Designing a minibinder against a cyanobacterial phycobilisome protein

The target is a protein, or possibly one domain of a protein, from the phycobilisome, the light-harvesting antenna of cyanobacteria. Its binding site spreads across several helices and adjoining loops, mixing hydrophobic and charged patches.

Target sequence: MHKQIEALFEDAESRYLMPEELNVLSQYVDSVPSRLDVYRTLRDHEIQIMQPIADQLQREFPQVPVDKLERSIKNGLLALRYCAMAMLLNDESFLQDRVRGWLDQTSKVYDTHAIDTSLYRQLSQQLDQRLPPQQAALIQPLIKVVQDLLAQS

The 90-residue binder meets this site with two helices and the loop between them.

Starting binder: GRDRDIDDKEKKEKKRRKRLRFFLLFLSKDDHEREEEEDEEDIEALLGILLKMFKKVFKQFFKHPDSDDDIHEYKVILIKLFYAIIIISK

This is the structural model for those sequences.
């Protein structure tokens, strides 16, 4: 949405906005208070969200060295932060620009694909448990982008 | 033998779980001030975007002919933007 909105206004310097463009803008503006609430919830509670995921990863991967789990957990927190910002701006390309490069590299280099797959699945589950459905609908598409990028790696 | 192996496995799992919980606690305490600054920067970026939207929509509204069906939607969007900007600024 951020890049899309910027592009829309660059094109609109010489013309009025079309009704469809006005509707897109209006829908985004209506959603801003909810997006801010979700953003603050995610940022204020990110450790609490990740704690049960870390516990489950330890049980699911008991043979994996703990420093490897720690790396995936730290990268998961970073990805959650990028997802929160991308959700705030409604801009999936922001997320893809930030995450694509390091997901490809970290998953292959550190051999963490199975761990990361489980982490993001559990992250989606945690968000569904903690957020009302209308708020979860704002953030889950961004989590899906990360899951899809990981699957392509 | 067998009982000893089970006890050792349980001790190792408990040690690993405690290490991961301490790791998350460490991350929480180590990054607290930087996280607050990052959050404010993100919110300021959103505010900047909304102010740019307001300026451009207002410019088009000011020049918009009264006879055009779209004039009402410009007014509605401007009101919504003003409200969103106020909420974020608090």
């Amino acid at each position: 949405m951020h890049k899309q909105i910027e592009a829309l206004f660059e094109d609109a310097e010489s013309r009025y906005l079309m009704p469809e463009e006005l509707n897109v803008l209006s829908q985004y503006v209506d959603s801003v208070p909810s997006r801010l609430d979700v953003y603050r919830t995610l940022r204020d509670h990110e450790i609490q969200i990740m704690q049960p995921i870390a516990d489950q990863l330890q049980r699911e991967f008991p043979q994996v060295p703990v420093d490897k789990l720690e790396r995936s957990i730290k990268n998961g927190l970073l990805a959650l932060r990028y997802c929160a910002m991308a959700m705030l701006l409604n801009d999936e390309s922001f997320l893809q620009d930030r995450v694509r490069g390091w997901l490809d590299q970290t998953s292959k280099v550190y051999d963490t694909h199975a761990i990361d797959t489980s982490l993001y699945r559990q992250l989606s589950q945690q968000l569904d448990q903690r957020l009302p459905p209308q708020q979860a609908a704002l953030i889950q598409p961004l989590i899906k982008v990360v899951q899809d990028l990981l699957a392509q790696s | 033998g067998r009982d000893r192996d089970i006890d050792d496995k349980e001790k190792k799992e408990k040690k690993r779980r405690k290490r991961l919980r301490f790791f998350l606690l460490f991350l929480s305490k180590d990054d607290h001030e930087r996280e607050e600054e990052e959050d404010e920067e993100d919110i300021e970026a959103l505010l900047g975007i909304l102010l740019k939207m307001f300026k451009k929509v207002f410019k088009q509204f000011f020049k918009h002919p009264d006879s055009d069906d779209d004039i009402h939607e410009y007014k509605v969007i401007l009101i919504k933007l003003f409200y969103a900007i106020i909420i974020i600024s608090k």

All structures and binding effects here are computed rather than measured, so they may be mistaken. Each round makes its substitutions in the binder, starting from the best design so far.

1. In the binder's first helix, Leu20 packs against target Val66 and Leu69, Glu35 pairs with target Arg81, and Leu50 touches target Val32. If we introduce p.Leu20Pro + p.Glu35Ser + p.Leu50Asp, does predicted binding go down? Yes, it drops sharply, and no reliable complex emerges. Proline may disrupt the helix, and aspartate puts a charge against a hydrophobic surface, but the three effects cannot be separated.

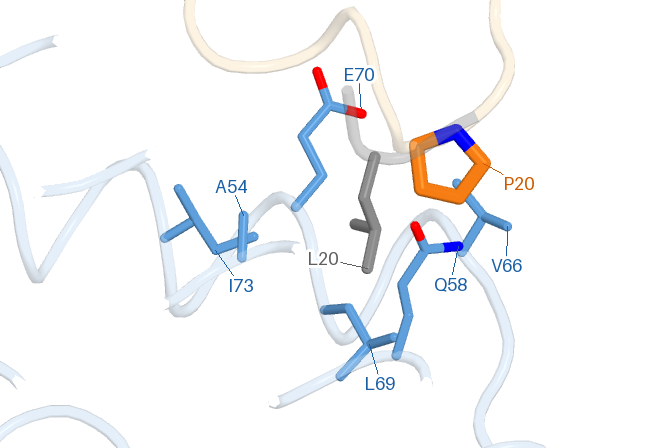
The site of p.Leu20Pro near target Gln58, Val66 and Leu69, with the old side chain gray, the new one orange and target residues blue. Dashes in these pictures mark polar contacts in a single prediction; the discussion ignores those that don't recur across predictions.

2. Binder Leu27 only grazes target Leu77, while Ala84, in the second helix, rests on target Val32. Does p.Leu27Ser + p.Ala84Glu affect how the binder binds? It seems to: predicted binding weakens. Ser27 finds no lasting partner, Glu84 lies against target Pro33, and binder Arg16 loses its hold on a target loop. A charge may sit poorly beside this nonpolar patch.

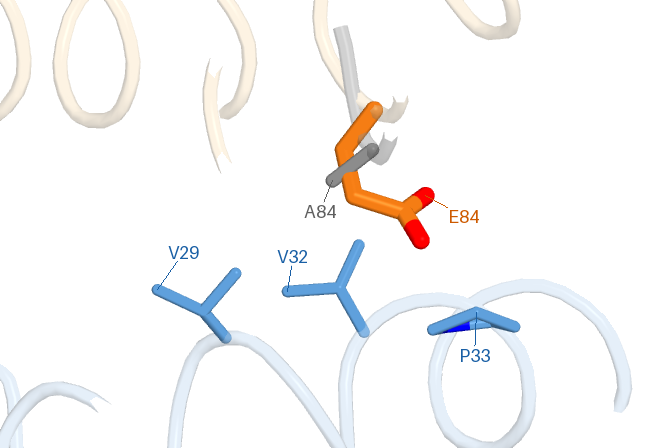
The site of p.Ala84Glu beside target Val29, Val32 and Pro33.

3. Binder Phe23 lies against target Glu70, Leu24 against target Ile47, Met50 and Gln51, and Met53 against target Ile5, Phe9, Leu25 and Tyr28. What happens if we go with p.Phe23Glu + p.Leu24Phe + p.Met53Gln? Predicted binding gets much weaker, and the binder's placement becomes uncertain. Charge repulsion at 23, crowding at 24 and a polar group in the hydrophobic pocket at 53 are all plausible causes.

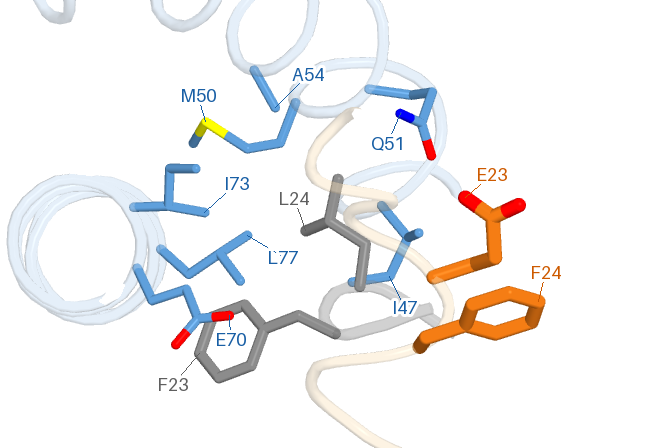
The p.Leu24Phe + p.Phe23Glu variant overlaid on the earlier design's pose, near target Ile47, Met50, Gln51 and Glu70.

4. Binder Phe23 again starts against target Glu70. Binder Asp42 hydrogen-bonds to target Tyr39, and Tyr74 to the backbone of target Leu17. If we introduce p.Phe23Leu + p.Asp42Glu + p.Tyr74Phe, does predicted binding fall? Yes, steeply, leaving no dependable model of the complex. Even conservative substitutions can matter: Phe74 lacks the hydrogen-bonding hydroxyl, and Glu42 may reach too far.

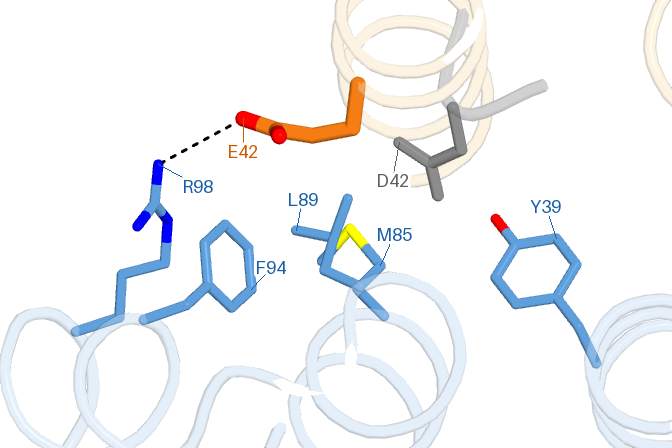
The site of p.Asp42Glu near target Tyr39 and Met85.

5. Binder Arg17 brushes target Asp55 and Gln58, Gln60 hydrogen-bonds to the target backbone at Ala12, Arg15 and Leu17, and Ile77 packs on target Leu22 and Leu25. Does p.Arg17Asn + p.Gln60Glu + p.Ile77Gln affect binding? Apparently so: predicted binding weakens greatly, with no trustworthy pose. Glutamate cannot donate hydrogen bonds as glutamine's amide does, and Gln77 makes a hydrophobic contact polar. Either could contribute.

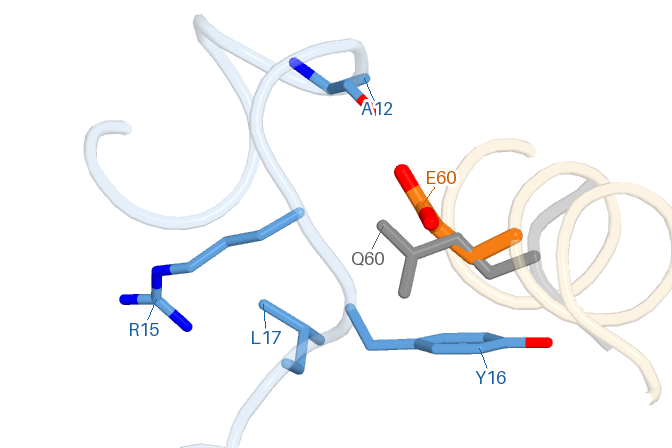
The site of p.Gln60Glu beside target Ala12, Arg15, Tyr16 and Leu17.

6. Binder Glu35 pairs with target Arg81 but sits near the like-charged target Glu46, and Gln60 grips the target backbone. What happens with p.Glu35Phe + p.Gln60Tyr? Predicted binding gets far weaker. Phe35 leans on target Arg43 without a salt bridge. Tyr60 bonds to the backbone of target Ala12 and Glu13 but gives up Arg15 and Leu17. Together with round 5, this suggests that the loop suits a compact, neutral amide.

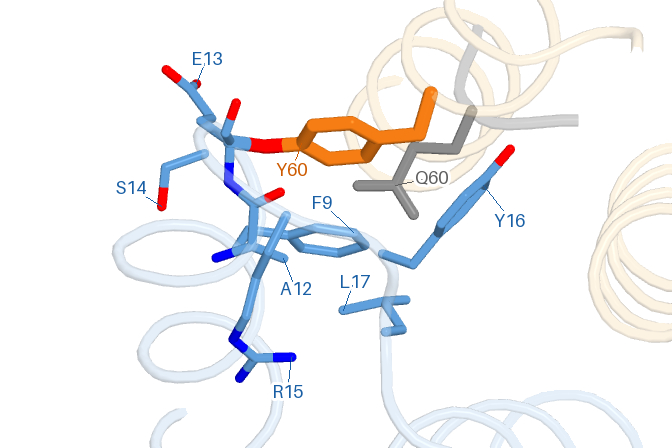
The site of p.Gln60Tyr near target Ala12, Glu13, Arg15 and Leu17.

7. Binder Lys52 forms a salt bridge with target Glu6, while Ser67, in the binder's loop, has no regular partner. If we introduce p.Lys52Arg + p.Ser67Lys, does predicted binding go down? No, it goes up, and this becomes the best design so far. In this model Arg52 merely brushes target Phe9 and Lys67 makes no consistent contact, so the contacts leave the gain unexplained.

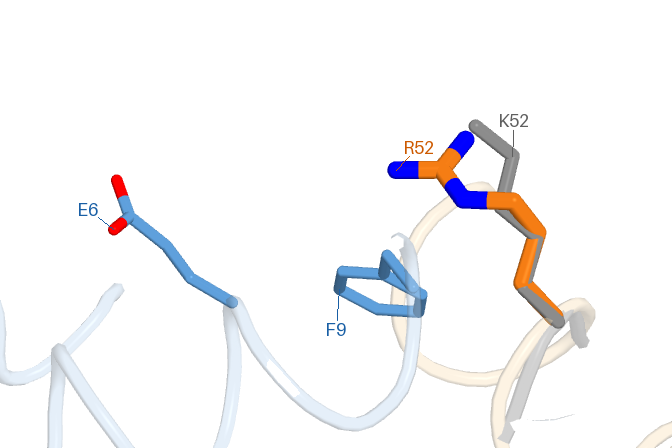
The site of p.Lys52Arg beside target Glu6 and Phe9.

8. Binder Arg19 touches target Val66 and pairs with target Glu70, while Ile87 rests on target Pro33. Does p.Arg19Ile + p.Ile87Tyr affect binding? It seems to: predicted binding weakens. Ile19 keeps the Val66 contact but loses the salt bridge. Tyr87 adds packing on target Leu36 and a hydrogen bond to target Asp37, which may not make up for the lost charge pair.

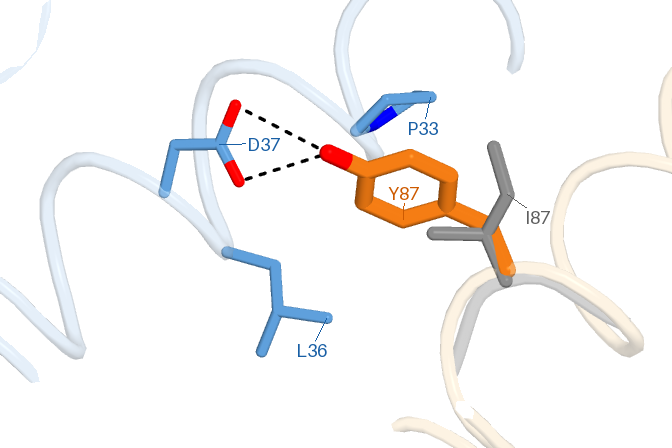
The site of p.Ile87Tyr near target Pro33, Leu36 and Asp37.

9. Binder Leu24 nestles among target Ile47, Met50, Gln51 and Ile73, while Leu27 and Glu73 only skim target Leu77 and Leu22, respectively. What happens if we go with p.Leu24Met + p.Leu27Arg + p.Glu73His? Predicted binding falls a long way. His73 packs on target Leu22, but neither Met24 nor Arg27 holds a contact, and binder Arg16 releases its target loop. Considered alongside round 3, the pocket at binder position 24 may need leucine's branched shape.

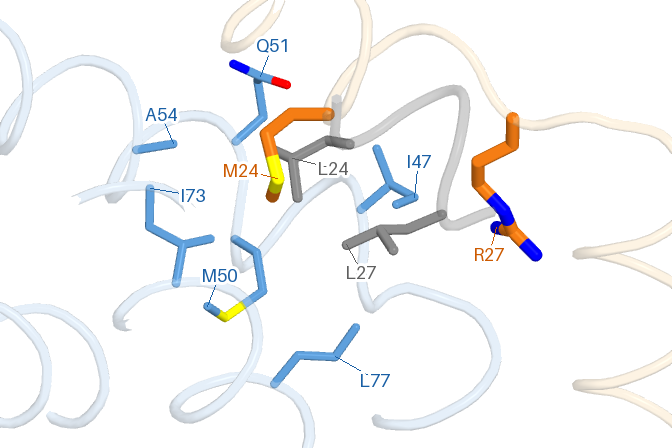
The sites of p.Leu24Met + p.Leu27Arg near target Ile47, Met50, Ile73 and Leu77.

10. Binder Arg16 bonds to the backbone of target Phe61 and Val64. Binder Asp39 engages target Tyr39 and Arg43, and Lys80 engages target Ser26 and Asp30. If we introduce p.Arg16Trp + p.Asp39Glu + p.Lys80Gln, does predicted binding drop? Yes, it does. Trp16 moves onto target Gln58, Val66 and Leu69, apparently displacing binder Leu20. Glu39 and Gln80 each lose a salt bridge, so the cost may be shared.

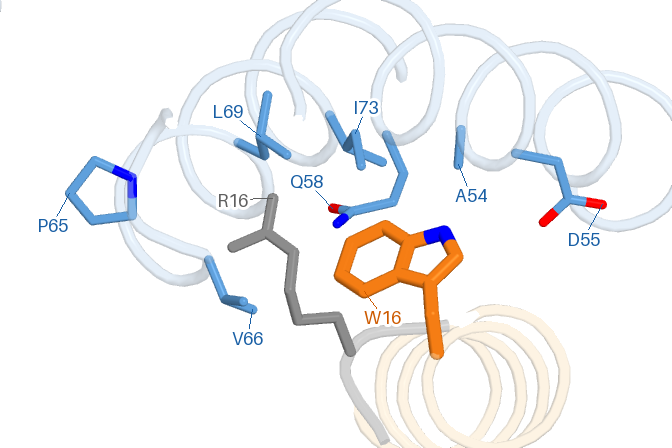
The site of p.Arg16Trp near target Gln58, Val66 and Leu69.

11. Binder Leu46 packs on target Leu88, and Lys56 on target Phe9 and Ala12. Does p.Leu46Phe + p.Lys56Gly affect binding? It appears to: predicted binding is much weaker. Phe46 reaches further, adding target Val32 and Leu89, while Gly56 scarcely meets Ala12. Glycine removes side-chain packing and tends to loosen helices, making it a likely contributor, though the larger Phe46 could also fit poorly.

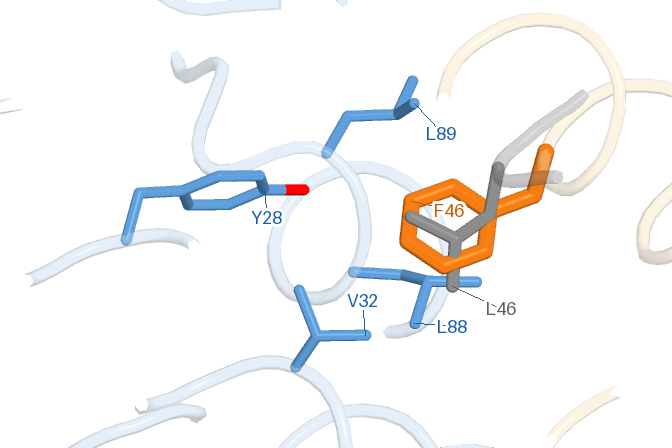
The site of p.Leu46Phe among target Val32, Leu88 and Leu89.

12. Binder Glu35 still sits between target Arg81 and Glu46, Lys56 lies on target Phe9 and Ala12, and the loop residue His64 touches target Tyr16. What happens with p.Glu35Lys + p.Lys56Met + p.His64Tyr? Predicted binding improves, and all three carry forward in the best design so far. Lys35 turns the repulsion with target Glu46 into a salt bridge and bonds to the backbone of target Arg43. Met56 extends hydrophobic packing to target Leu8 and Leu17, and Tyr64 bonds to the backbone of target Arg15 and Tyr16. Any of these may help. In this model, binder Arg52 also pairs with target Glu6.

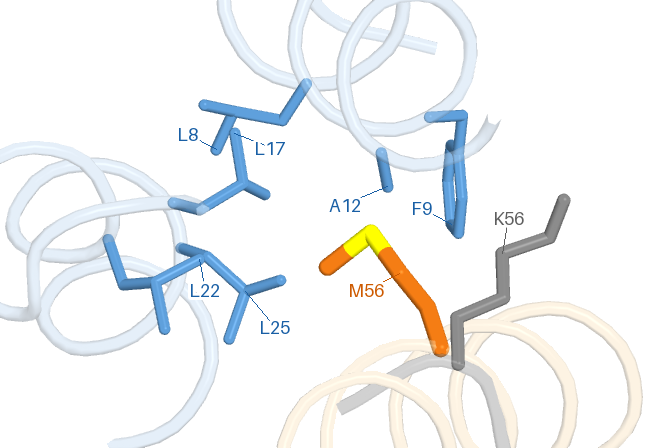
The site of p.Lys56Met among target Leu8, Phe9, Ala12 and Leu17.

13. Binder Leu47 has no lasting target contact, and Glu73 touches target Pro19 near the like-charged Glu20. If we introduce p.Leu47Met + p.Glu73Ala, does predicted binding go down? No, it holds about steady, and the round 12 design stays. Met47 also lacks a partner, and Ala73 still touches target Pro19. Removing the nearby like charge brings no evident benefit in this pairing.

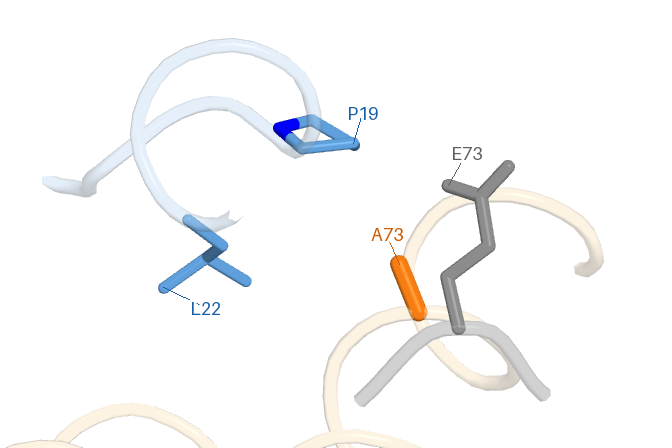
The site of p.Glu73Ala near target Pro19 and Leu22.

14. Binder Arg16 holds the target backbone at Phe61 and Val64, Ser28 touches target Ile47, and Glu38 pairs with target Arg43 and Arg81. Does p.Arg16Lys + p.Ser28Ala + p.Glu38Ser affect binding? It seems to: predicted binding weakens. Lys16 bonds to target Pro62 and Val64 instead, Ala28 keeps its contact, and Ser38 loses both salt bridges. Binder Arg21 also parts from target Asp55. Lost charge pairing is a likely cause.

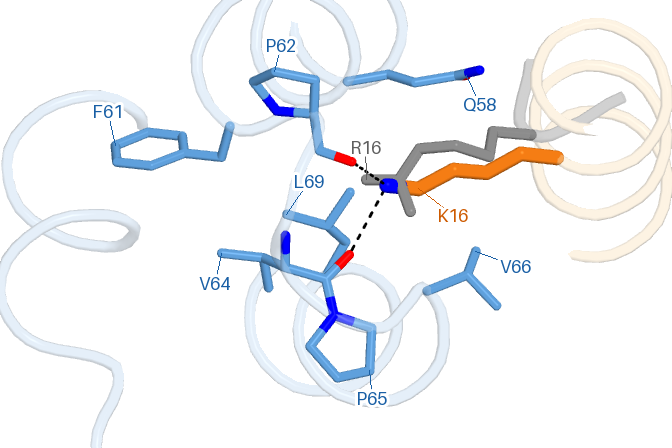
The site of p.Arg16Lys beside target Phe61, Pro62 and Val64.

15. Binder Ser28 touches target Ile47, Asp39 bonds to target Tyr39 and Arg43, and Arg52 engages target Glu6 and Phe9. What happens if we go with p.Ser28Tyr + p.Asp39Val + p.Arg52Leu? Predicted binding gets weaker. All three new side chains still pack against the target, but a hydrogen bond and a salt bridge vanish at 39, as does the salt bridge at 52. Packing alone seems a poor replacement here.

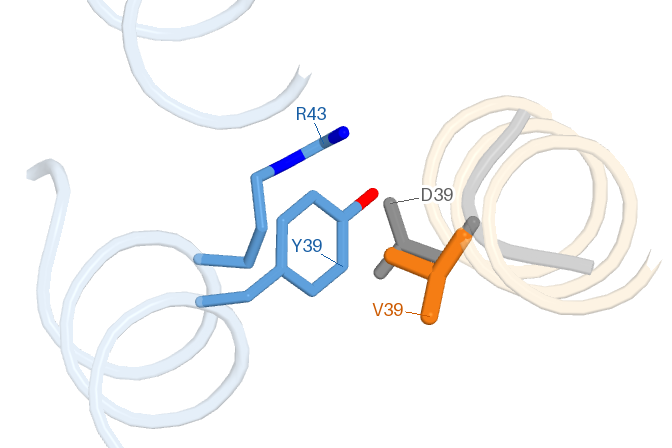
The site of p.Asp39Val beside target Tyr39 and Arg43.

16. Binder Lys35 pairs with target Glu46, while Tyr74 packs on target Tyr16, Pro19 and Leu22 and bonds to the backbone of target Leu17. If we introduce p.Lys35Val + p.Tyr74Ser, does predicted binding fall? Yes, heavily. Val35 only grazes target Arg43 and Arg81, and Ser74 hardly reaches target Tyr16. Both are probably too short for the former contacts, and valine has no charge to offer.

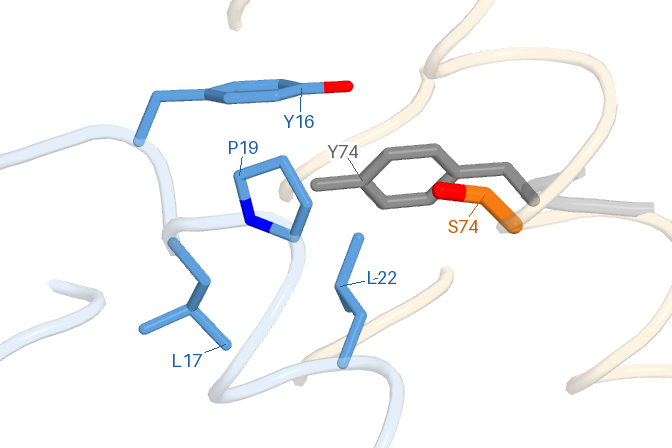
The site of p.Tyr74Ser near target Tyr16, Leu17, Pro19 and Leu22.

The best design overall is that of round 12, carrying p.Glu35Lys + p.Lys52Arg + p.Lys56Met + p.His64Tyr + p.Ser67Lys. Its predicted binding is far better than the starting design's, and its interface is modelled with confidence.

Final binder: GRDRDIDDKEKKEKKRRKRLRFFLLFLSKDDHERKEEEDEEDIEALLGILLRMFKMVFKQFFKYPDKDDDIHEYKVILIKLFYAIIIISK

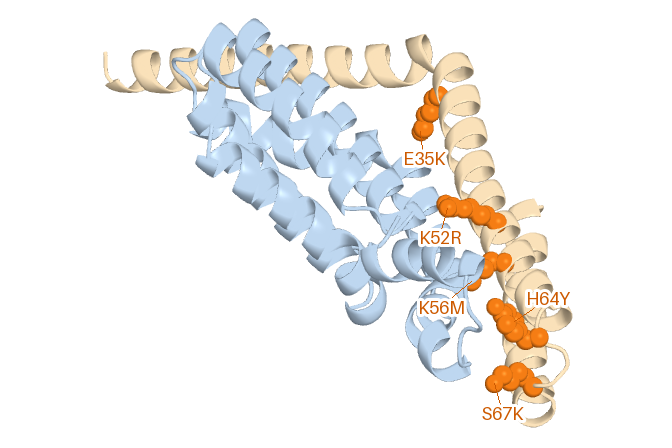
The whole final complex, with the target pale blue, the binder pale orange and side chains that differ from the start as orange spheres.

What does this target want from a binder? Every round combines substitutions, so preferences at single positions are inferences. The predictions favor hydrophobic side chains that fit their pockets: binder Leu20 against target Val66 and Leu69, Leu24 against target Ile47 and Met50, Leu46 against target Leu88, Leu50 against target Val32, Met53 and Met56 around target Phe9, and Ile77 against target Leu22.

They also favor hydrogen bonds to the target's loop backbones, supplied by binder Arg16 at target Phe61 and Val64, and by binder Gln60, Tyr64 and Tyr74 around target Arg15 to Leu17. Charges do best when matched. Binder Glu38, Asp39 and Asp42 face the target's Arg43 and Arg81 patch, while binder Arg19, Arg21, Lys35, Arg52 and Lys80 meet target Glu70, Asp55, Glu46, Glu6 and Asp30, respectively.

Binder positions 47 and 73 appear to allow some variation. Elsewhere, the predictions argue against proline or glycine within the first helix, polar groups on hydrophobic patches, trading salt bridges for bulk, and assuming that a similar side chain will preserve a close fit.